# Refining a minibinder against attacin-A-like isoform X1

The starting design is a 63-residue minibinder with three helices. It lies against the strands and loops of its target, attacin-A-like isoform X1 from Anastrepha.

The target sequence, which may be one domain of the protein: MHWFTTTEAGNGTRAEASKKIGNEKVNMTAGAFIASNATMGEGCTGIFAEVNAHGQGFSVQRIIMHNFGTTLTGGFHASIFNNKTHKFSTFLMYSQTKFISGVSFDHTSSGLSYTHARGHSVSFSASEFPQTNMGIIAVAARANIWSSISSATTLGIAVVVTRHFRGPLAGRYAFGGSLRFSHNF

The starting design: SLVLQIVELREEVDRMGSDDEAKEKLDIARAYLILAAAALPTDQQKAFEYVNKAREAYREAKQ

This is the structural model for those sequences.
Amino acid sequence: MHWFTTTEAGNGTRAEASKKIGNEKVNMTAGAFIASNATMGEGCTGIFAEVNAHGQGFSVQRIIMHNFGTTLTGGFHASIFNNKTHKFSTFLMYSQTKFISGVSFDHTSSGLSYTHARGHSVSFSASEFPQTNMGIIAVAARANIWSSISSATTLGIAVVVTRHFRGPLAGRYAFGGSLRFSHNF
Amino acid sequence: SLVLQIVELREEVDRMGSDDEAKEKLDIARAYLILAAAALPTDQQKAFEYVNKAREAYREAKQ
Repeated sequence: MHWFTTTEAGNGTRAEASKKIGNEKVNMTAGAFIASNATMGEGCTGIFAEVNAHGQGFSVQRIIMHNFGTTLTGGFHASIFNNKTHKFSTFLMYSQTKFISGVSFDHTSSGLSYTHARGHSVSFSASEFPQTNMGIIAVAARANIWSSISSATTLGIAVVVTRHFRGPLAGRYAFGGSLRFSHNF
Repeated sequence: SLVLQIVELREEVDRMGSDDEAKEKLDIARAYLILAAAALPTDQQKAFEYVNKAREAYREAKQ
């Protein structure tokens, strides 16, 4: 599971195959996925890789939106504090999206996150879209509200509040919420 | 499809001539379209909301 994904899988499914090598201190994972969403009408596919060493990690992902475009994402995360119950981390992310129409844009994001062992989390981030001179801050929170006995299946709620501090939307807020159903195979 | 809606609206916004009075509204529309495209892989409901906001700004630019 990637530290940089605020994945809100409310209306879609994702099937993934990956292989992890190494140990808990130093490891590497690579994989591919297929995702489908009924409201979108198109699917996407992607490949990803991540390396982790001593509480730090770097990841890369390419998503292909069939017949419409691609997104390339790279990310870094580092653990500030980690015990068996609480984890505090910092992160940095960069992505570039290109559509076949010729439209393209960059997105950078950085911030702090807290994760509880039971799957609750809070994060604070700042991000930019330089092509439109947009600057955004966001606070996101997630809580698990139900788990199966093995914890392989969970149901959670997520909320996000964003505020634009620069660009055409400066001073505007956006709010989001979702239910997330997650199952580890 | 939502991806097609984003691409088509962006082309309409870019094709619209820009005088100084409409420029602010067109910039707002473009900003929402970029946010919609960024949300597509992870939050399609949010992407749809951003497309609607872009359309609203575009309509205001046409007044």

Helix 1 of the binder rests on target Phe68 and Phe99. Helix 2 crosses a hydrophobic surface that includes target Phe105, Phe129, Met134, Pro168 and Leu169, while helix 3 reaches target Asn37, Met40 and Phe175.

All structures here are computer models, and every effect on binding is predicted from them rather than measured. Each step changes binder residues in the current lead, the best design so far, and is judged against it.

## Helix 1 and the aromatic patch

The first step changes valine 7 to leucine and arginine 10 to glutamine. Val7 rests on target Phe99, while Arg10 only grazes target Val103.

The calculation favors the pair, and this design becomes the current lead. Leu7 reaches target Phe68 and Ile100 as well as Phe99, Gln10 has no consistent partner, and binder Val3 gains contact with target Glu42. The longer leucine plausibly fills the hydrophobic patch better, though its effect cannot be separated from the removal of arginine.

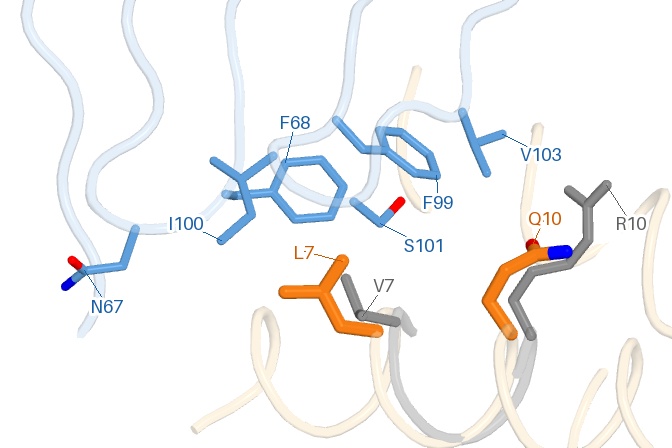
Valine 7 to leucine and arginine 10 to glutamine near target Phe68, Phe99, Ile100 and Val103, with old side chains gray, new ones orange and target residues blue. Only one of the repeated predictions is pictured each time, with dashes for its possible hydrogen bonds; the discussion ignores those that don't recur across predictions.

## Helix 2 and the loop that follows

Next, tyrosine 32 goes to tryptophan and aspartate 43 to glutamate. Tyr32 lies against target Leu169 and hydrogen-bonds to target Arg172. Asp43, in the loop, brushes target Asn11.

The modelled interaction gets weaker, so the lead stands. Trp32 still meets target Leu169 but loses the hydrogen bond, and Glu43 finds no lasting contact. Binder Ile28 and Lys46 also let go of target Arg172 and Phe175, respectively. A likely cause is that tryptophan lacks the hydroxyl with which tyrosine can accept a bond from arginine.

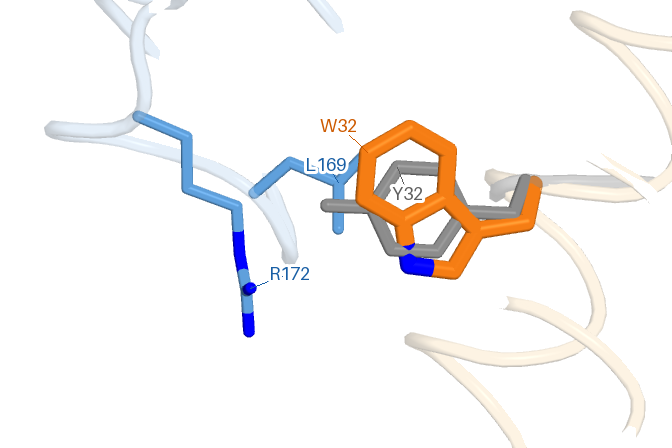
Tyrosine 32 to tryptophan, beside target Leu169 and Arg172.

Proline 41 to tryptophan comes with lysine 46 to arginine. Pro41 sits in the loop against target Ile63 and Met65, and Lys46, on helix 3, hydrogen-bonds to the backbone of target Phe175.

The prediction hardly moves, and neither change is kept. Trp41 adds target Cys44 to proline's partners, while Arg46 bonds to target Thr162 instead. Contacts shift around the start of helix 1, and binder Leu40 leaves target Met65, so gains and losses may cancel.

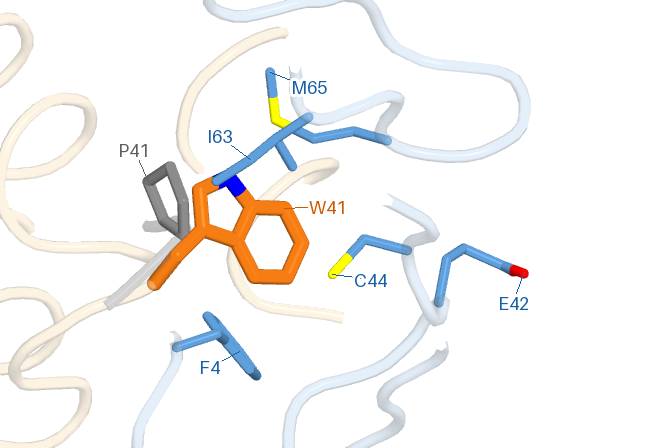
Proline 41 to tryptophan, near target Cys44, Ile63 and Met65.

Another step takes aspartate 27 to phenylalanine and proline 41 to phenylalanine. Asp27, on helix 2, touches target Pro168, and Pro41 meets target Ile63 and Met65.

This pair is strongly disfavored by the calculation and is dropped. The binder can no longer be placed reliably, so there are no new contacts to read. Since position 41 accepts tryptophan, suspicion leans toward the ring at 27, but that is only an inference.

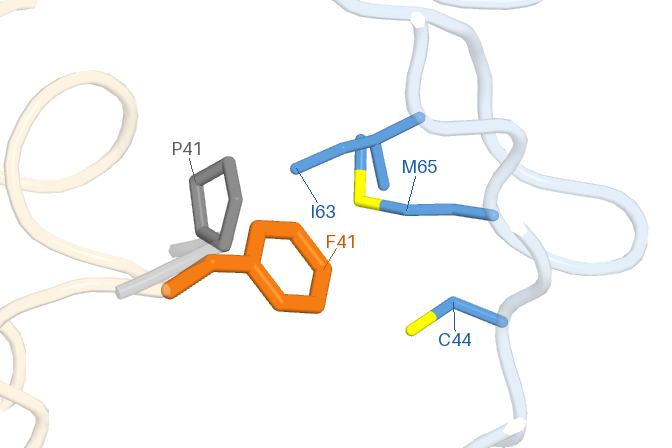
Proline 41 to phenylalanine, with target Cys44, Ile63 and Met65.

In the middle of helix 2, alanine 31 changes to valine and isoleucine 34 to leucine. Ala31 nestles among target Met134, Pro168 and Leu169, while Ile34 lies on target Phe105, Phe129 and Met134.

The modelled interaction becomes far weaker, and the lead is retained. No trustworthy arrangement of the complex emerges. Valine's branch may crowd a space sized for alanine, although leucine's different shape could also contribute.

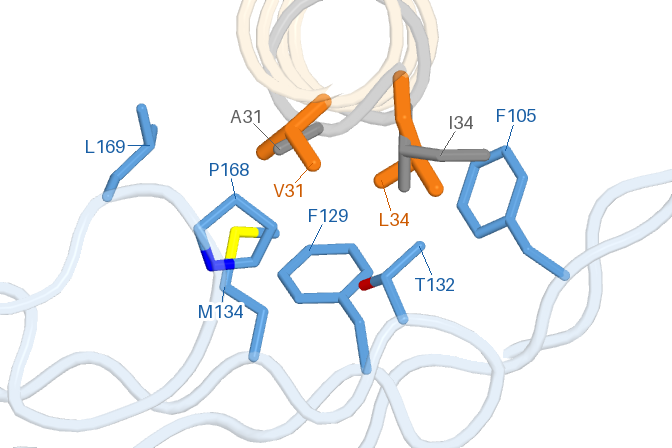
Alanine 31 to valine and isoleucine 34 to leucine, with target Phe105, Phe129, Met134, Pro168 and Leu169.

## The polar rim and the hydrophobic center

Valine 3 to asparagine is paired with aspartate 43 to leucine. Val3, on helix 1, contacts target Glu42 and Phe68, and Asp43 skims target Asn11.

The calculation disfavors the result, which is set aside. Asn3 stays on target Phe68 and hydrogen-bonds to target Glu42 and the His66 backbone. Leu43 just reaches target Glu8, and binder Ala38 loses target Phe105. New hydrogen bonds may not repay the cost of stripping water from polar groups, and leucine may suit the polar rim poorly.

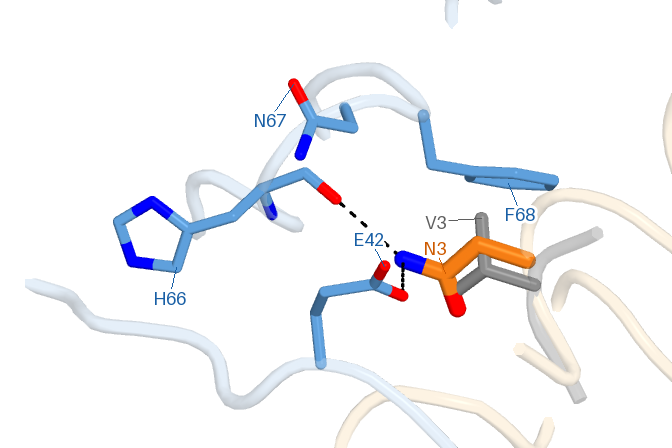
Valine 3 to asparagine, near target Glu42, His66 and Phe68.

On helix 2, alanine 31 goes to glycine and alanine 38 to serine. Ala31 contacts target Met134, Pro168 and Leu169, and Ala38 faces target Phe105 and Phe129.

Predicted binding stays about level, leaving the lead in place. Gly31 makes only faint contact with target Met134 and Leu169, while Ser38 keeps alanine's aromatic partners. Both sites appear to tolerate another small residue.

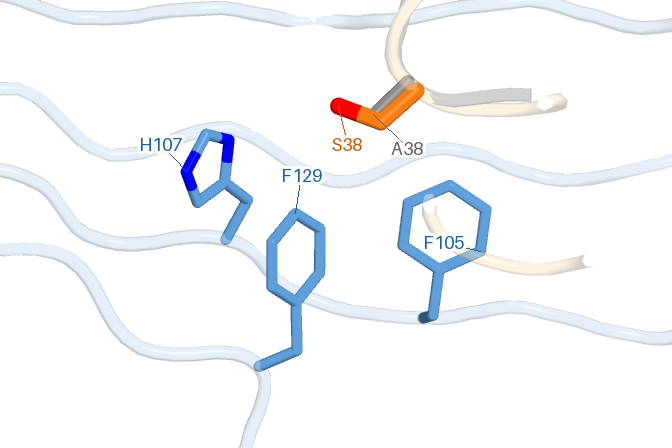
Alanine 38 to serine, with target Phe105, His107 and Phe129.

The next changes are leucine 7 to phenylalanine and phenylalanine 48 to asparagine. Leu7 lies on target Phe68, Phe99 and Ile100, and Phe48, on helix 3, touches target Met40.

The calculation shows no clear preference, so neither is adopted. Phe7 trades target Ile100 for Ser101, and Asn48 has no regular contact. Either both changes matter little or their effects offset each other.

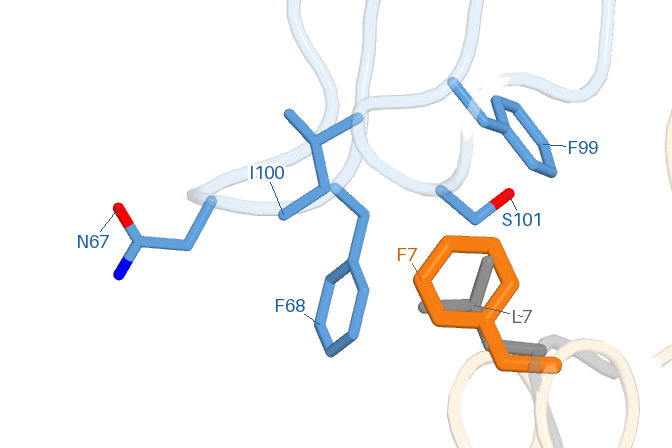
Leucine 7 to phenylalanine, among target Phe68, Phe99, Ile100 and Ser101.

Isoleucine 6 to threonine accompanies glutamine 44 to arginine. Ile6, on helix 1, meets target Phe68. Gln44, on helix 3, hydrogen-bonds to target Asn37 and rests against target Met40.

The modelled interaction is essentially unchanged, as is the lead. Arg44 forms a salt bridge with target Glu42, touches target Asn37 and bonds through its backbone to target Asn11. Binder Leu2 gains a backbone bond to target Glu42, but Thr6 disengages and binder Leu40 loses target Met65. Polar gains may be balancing hydrophobic losses.

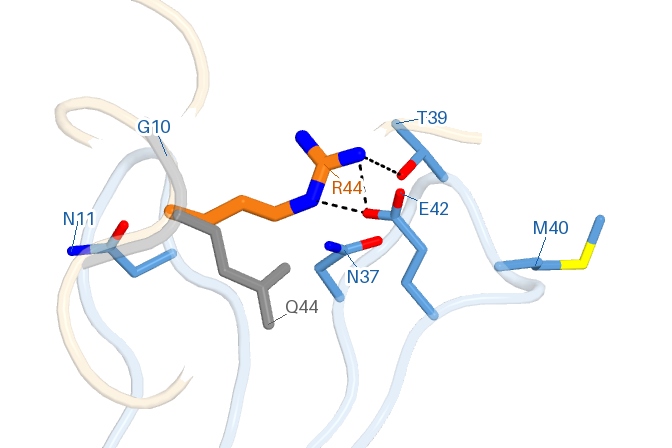
Glutamine 44 to arginine, near target Asn11, Asn37, Met40 and Glu42.

Now valine 3 changes to arginine and alanine 38 to valine. Val3 touches target Glu42 and Phe68, while Ala38 sits against target Phe105 and Phe129.

The modelled interaction gets stronger, and both changes enter the current lead. Arg3 forms a salt bridge with target Glu42, bonds to the backbone of target Gly43 and His66, and lies along target Met65 and Phe68. Val38 keeps the same rings, and binder Ile34 picks up target Thr132. Arginine's long stem and charged tip seem to suit this mixed surface, though valine's extra bulk may share the credit.

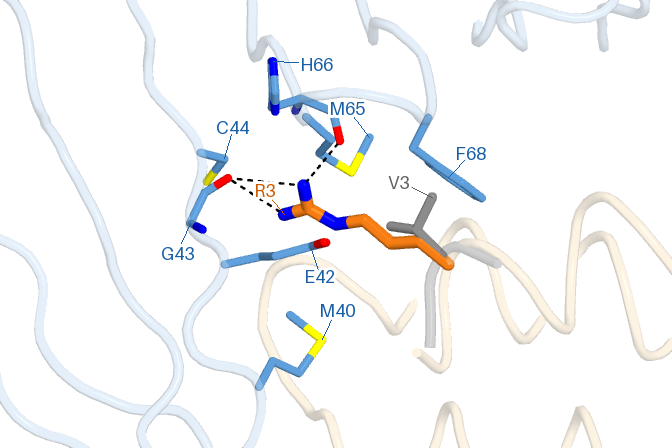
Valine 3 to arginine, with target Glu42, Gly43, Met65, His66 and Phe68.

## Along helices 1 and 2

Tyrosine 32 to tryptophan is combined with isoleucine 34 to glycine. Tyr32 engages target Leu169 and Arg172, and Ile34 covers target Phe105, Phe129 and Thr132.

The pair is disfavored by the calculation and discarded. Trp32 again lacks the bond to target Arg172, and Gly34 scarcely reaches the rings. Despite new contacts at binder Ile6 and Thr42, binder Ala37 loses packing and Lys46 loses its hydrogen bond. Glycine probably leaves a gap and may also loosen the helix.

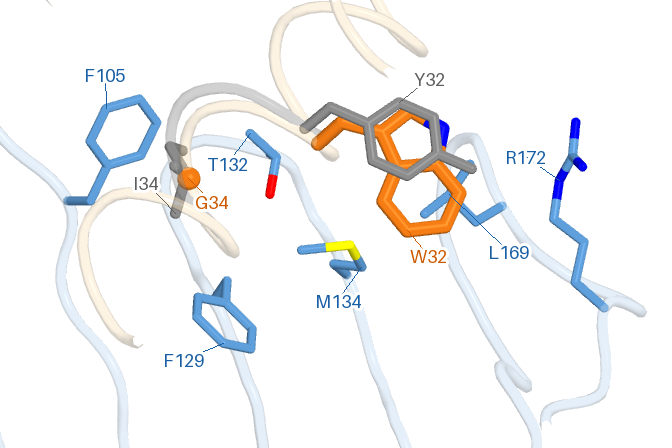
Isoleucine 34 to glycine and tyrosine 32 to tryptophan, with target Phe105, Phe129, Leu169 and Arg172.

The following step takes arginine 3 to methionine and tyrosine 32 to leucine. Arg3 bonds to target Glu42 and nearby backbone, and Tyr32 to target Arg172.

Computed binding weakens, so the lead holds. Met3 keeps arginine's packing and bonds through its backbone to target Glu42, and Leu32 stays on target Leu169. The salt bridge and side-chain hydrogen bonds are gone, suggesting that packing alone falls short at one or both sites.

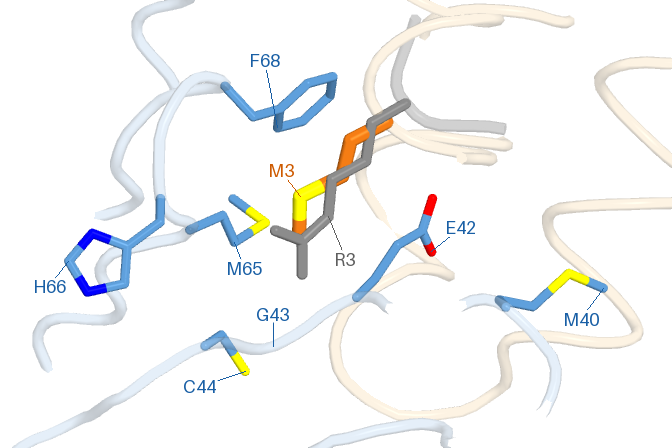
Arginine 3 to methionine, near target Glu42, Met65 and Phe68.

On helix 1, leucine 2 goes to aspartate and glutamine 10 to alanine. Leu2 has no settled partner, while Gln10 rests on target Phe99 in this lead.

The calculation disfavors this design, and it is not kept. Neither new residue engages the target consistently, although binder Arg30 gains target Thr132. Losing the Gln10 contact may matter, as may placing a negative charge near target Glu42, but the contacts do not settle the cause.

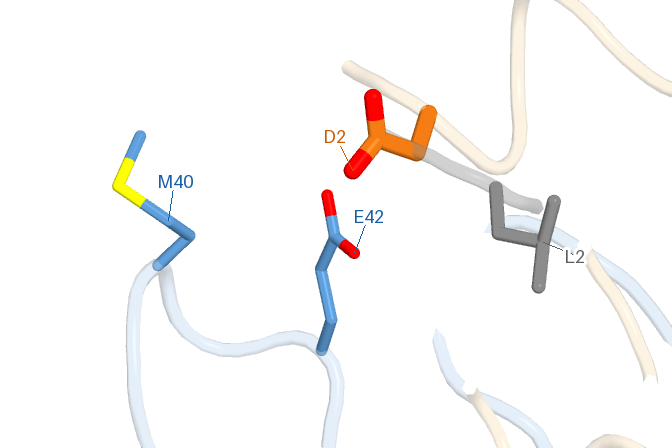
Leucine 2 to aspartate, with target Met40 and Glu42.

Arginine 3 to tryptophan comes with alanine 31 to isoleucine. Arg3 spans target Glu42, Met65 and Phe68, and Ala31 tucks against target Met134, Pro168 and Leu169.

The modelled interaction gets much weaker, and both changes are dropped. The binder's position is too uncertain to assign contacts. A branched residue at 31 may again cause crowding, while tryptophan cannot supply arginine's charge.

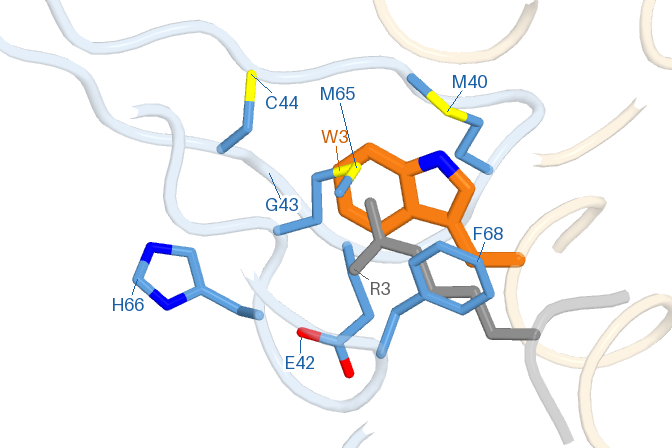
Arginine 3 to tryptophan, with target Glu42, Met65 and Phe68.

## Around the turn between helices 2 and 3

Here aspartate 43 changes to proline and glutamine 44 to asparagine. Asp43 bonds through its backbone to target Asn11, and Gln44 touches target Asn37.

The calculation rates the design about equal to the lead, which stays. Pro43 keeps the backbone bond and rests on target Glu8 and Asn11, while Asn44 only brushes the latter. Binder Ser1 regains a hydrogen bond to target Glu42. This edge seems able to exchange contacts at little cost.

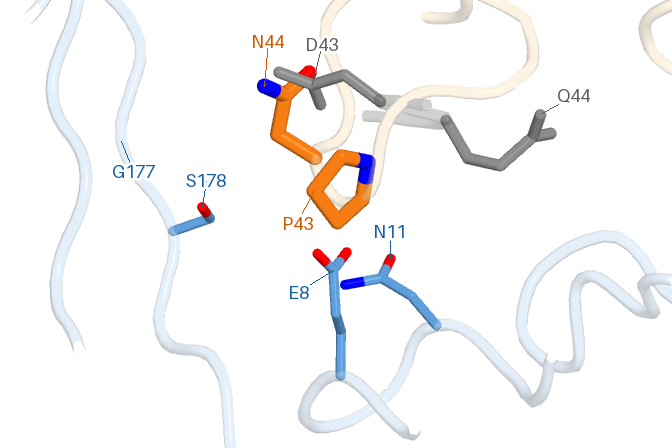
Glutamine 44 to asparagine and aspartate 43 to proline near target Glu8 and Asn11, with the old binder laid onto the new pose.

On helix 2, isoleucine 34 goes to threonine and leucine 40 to valine. Ile34 contacts target Phe105, Phe129 and Thr132, and Leu40 meets target Phe68.

This pair is favored by the calculation and joins the current lead. Thr34 keeps the rings and exchanges target Thr132 for Met134. Val40 touches target Met65 as well as Phe68, and binder Ser1 bonds to target Glu42. The shorter side chains may let the helix settle more comfortably, though neither is tested alone.

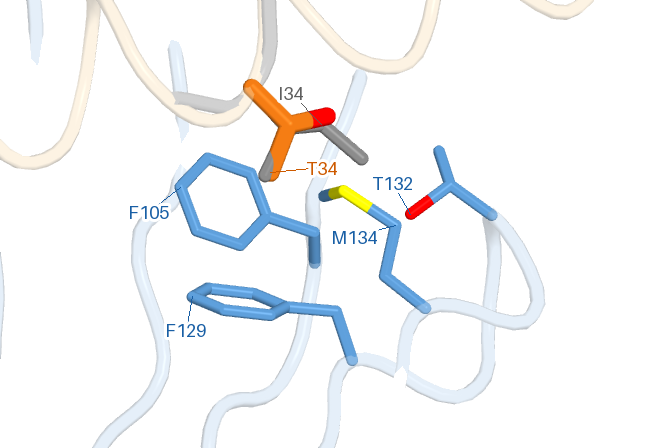
Isoleucine 34 to threonine, with target Phe105, Phe129, Thr132 and Met134.

## The whole interface

The best design carries Arg3, Leu7, Gln10, Thr34, Val38 and Val40. The calculation favors it greatly over the start and predicts its interface with confidence.

Its sequence: SLRLQILELQEEVDRMGSDDEAKEKLDIARAYLTLAAVAVPTDQQKAFEYVNKAREAYREAKQ

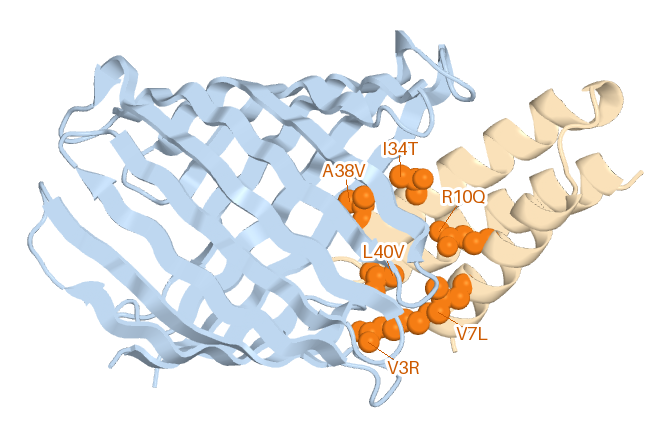
The final complex, with the target pale blue, the binder pale orange and side chains that differ from the start as orange spheres.

Because changes come in pairs, lessons about single positions remain inferences. The predictions favor a binder that covers the target's aromatic surface with modest side chains: leucine at 7 against target Phe68 and Phe99, threonine at 34 and valine at 38 against target Phe105 and Phe129, and valine at 40 against target Met65 and Phe68. Binder Gln10 adds contact with target Phe99, and binder Ile28, Leu35 and Ala37, never varied, complete the hydrophobic face.

On either side, the predictions favor residues that combine packing with polar bonds: arginine at 3, beside target Glu42 and bonded to nearby backbone, and tyrosine at 32, bonded to target Arg172. Position 31 appears to need a small residue.

The calculation disfavors designs with a branched side chain at 31, glycine or leucine at 34, tryptophan or leucine at 32, or phenylalanine at both 27 and 41. It also disfavors those that replace Arg3 or pair aspartate at 2 with alanine at 10. None of the changes tried in the loop after helix 2 or in helix 3 brings a predicted gain, even where new contacts form.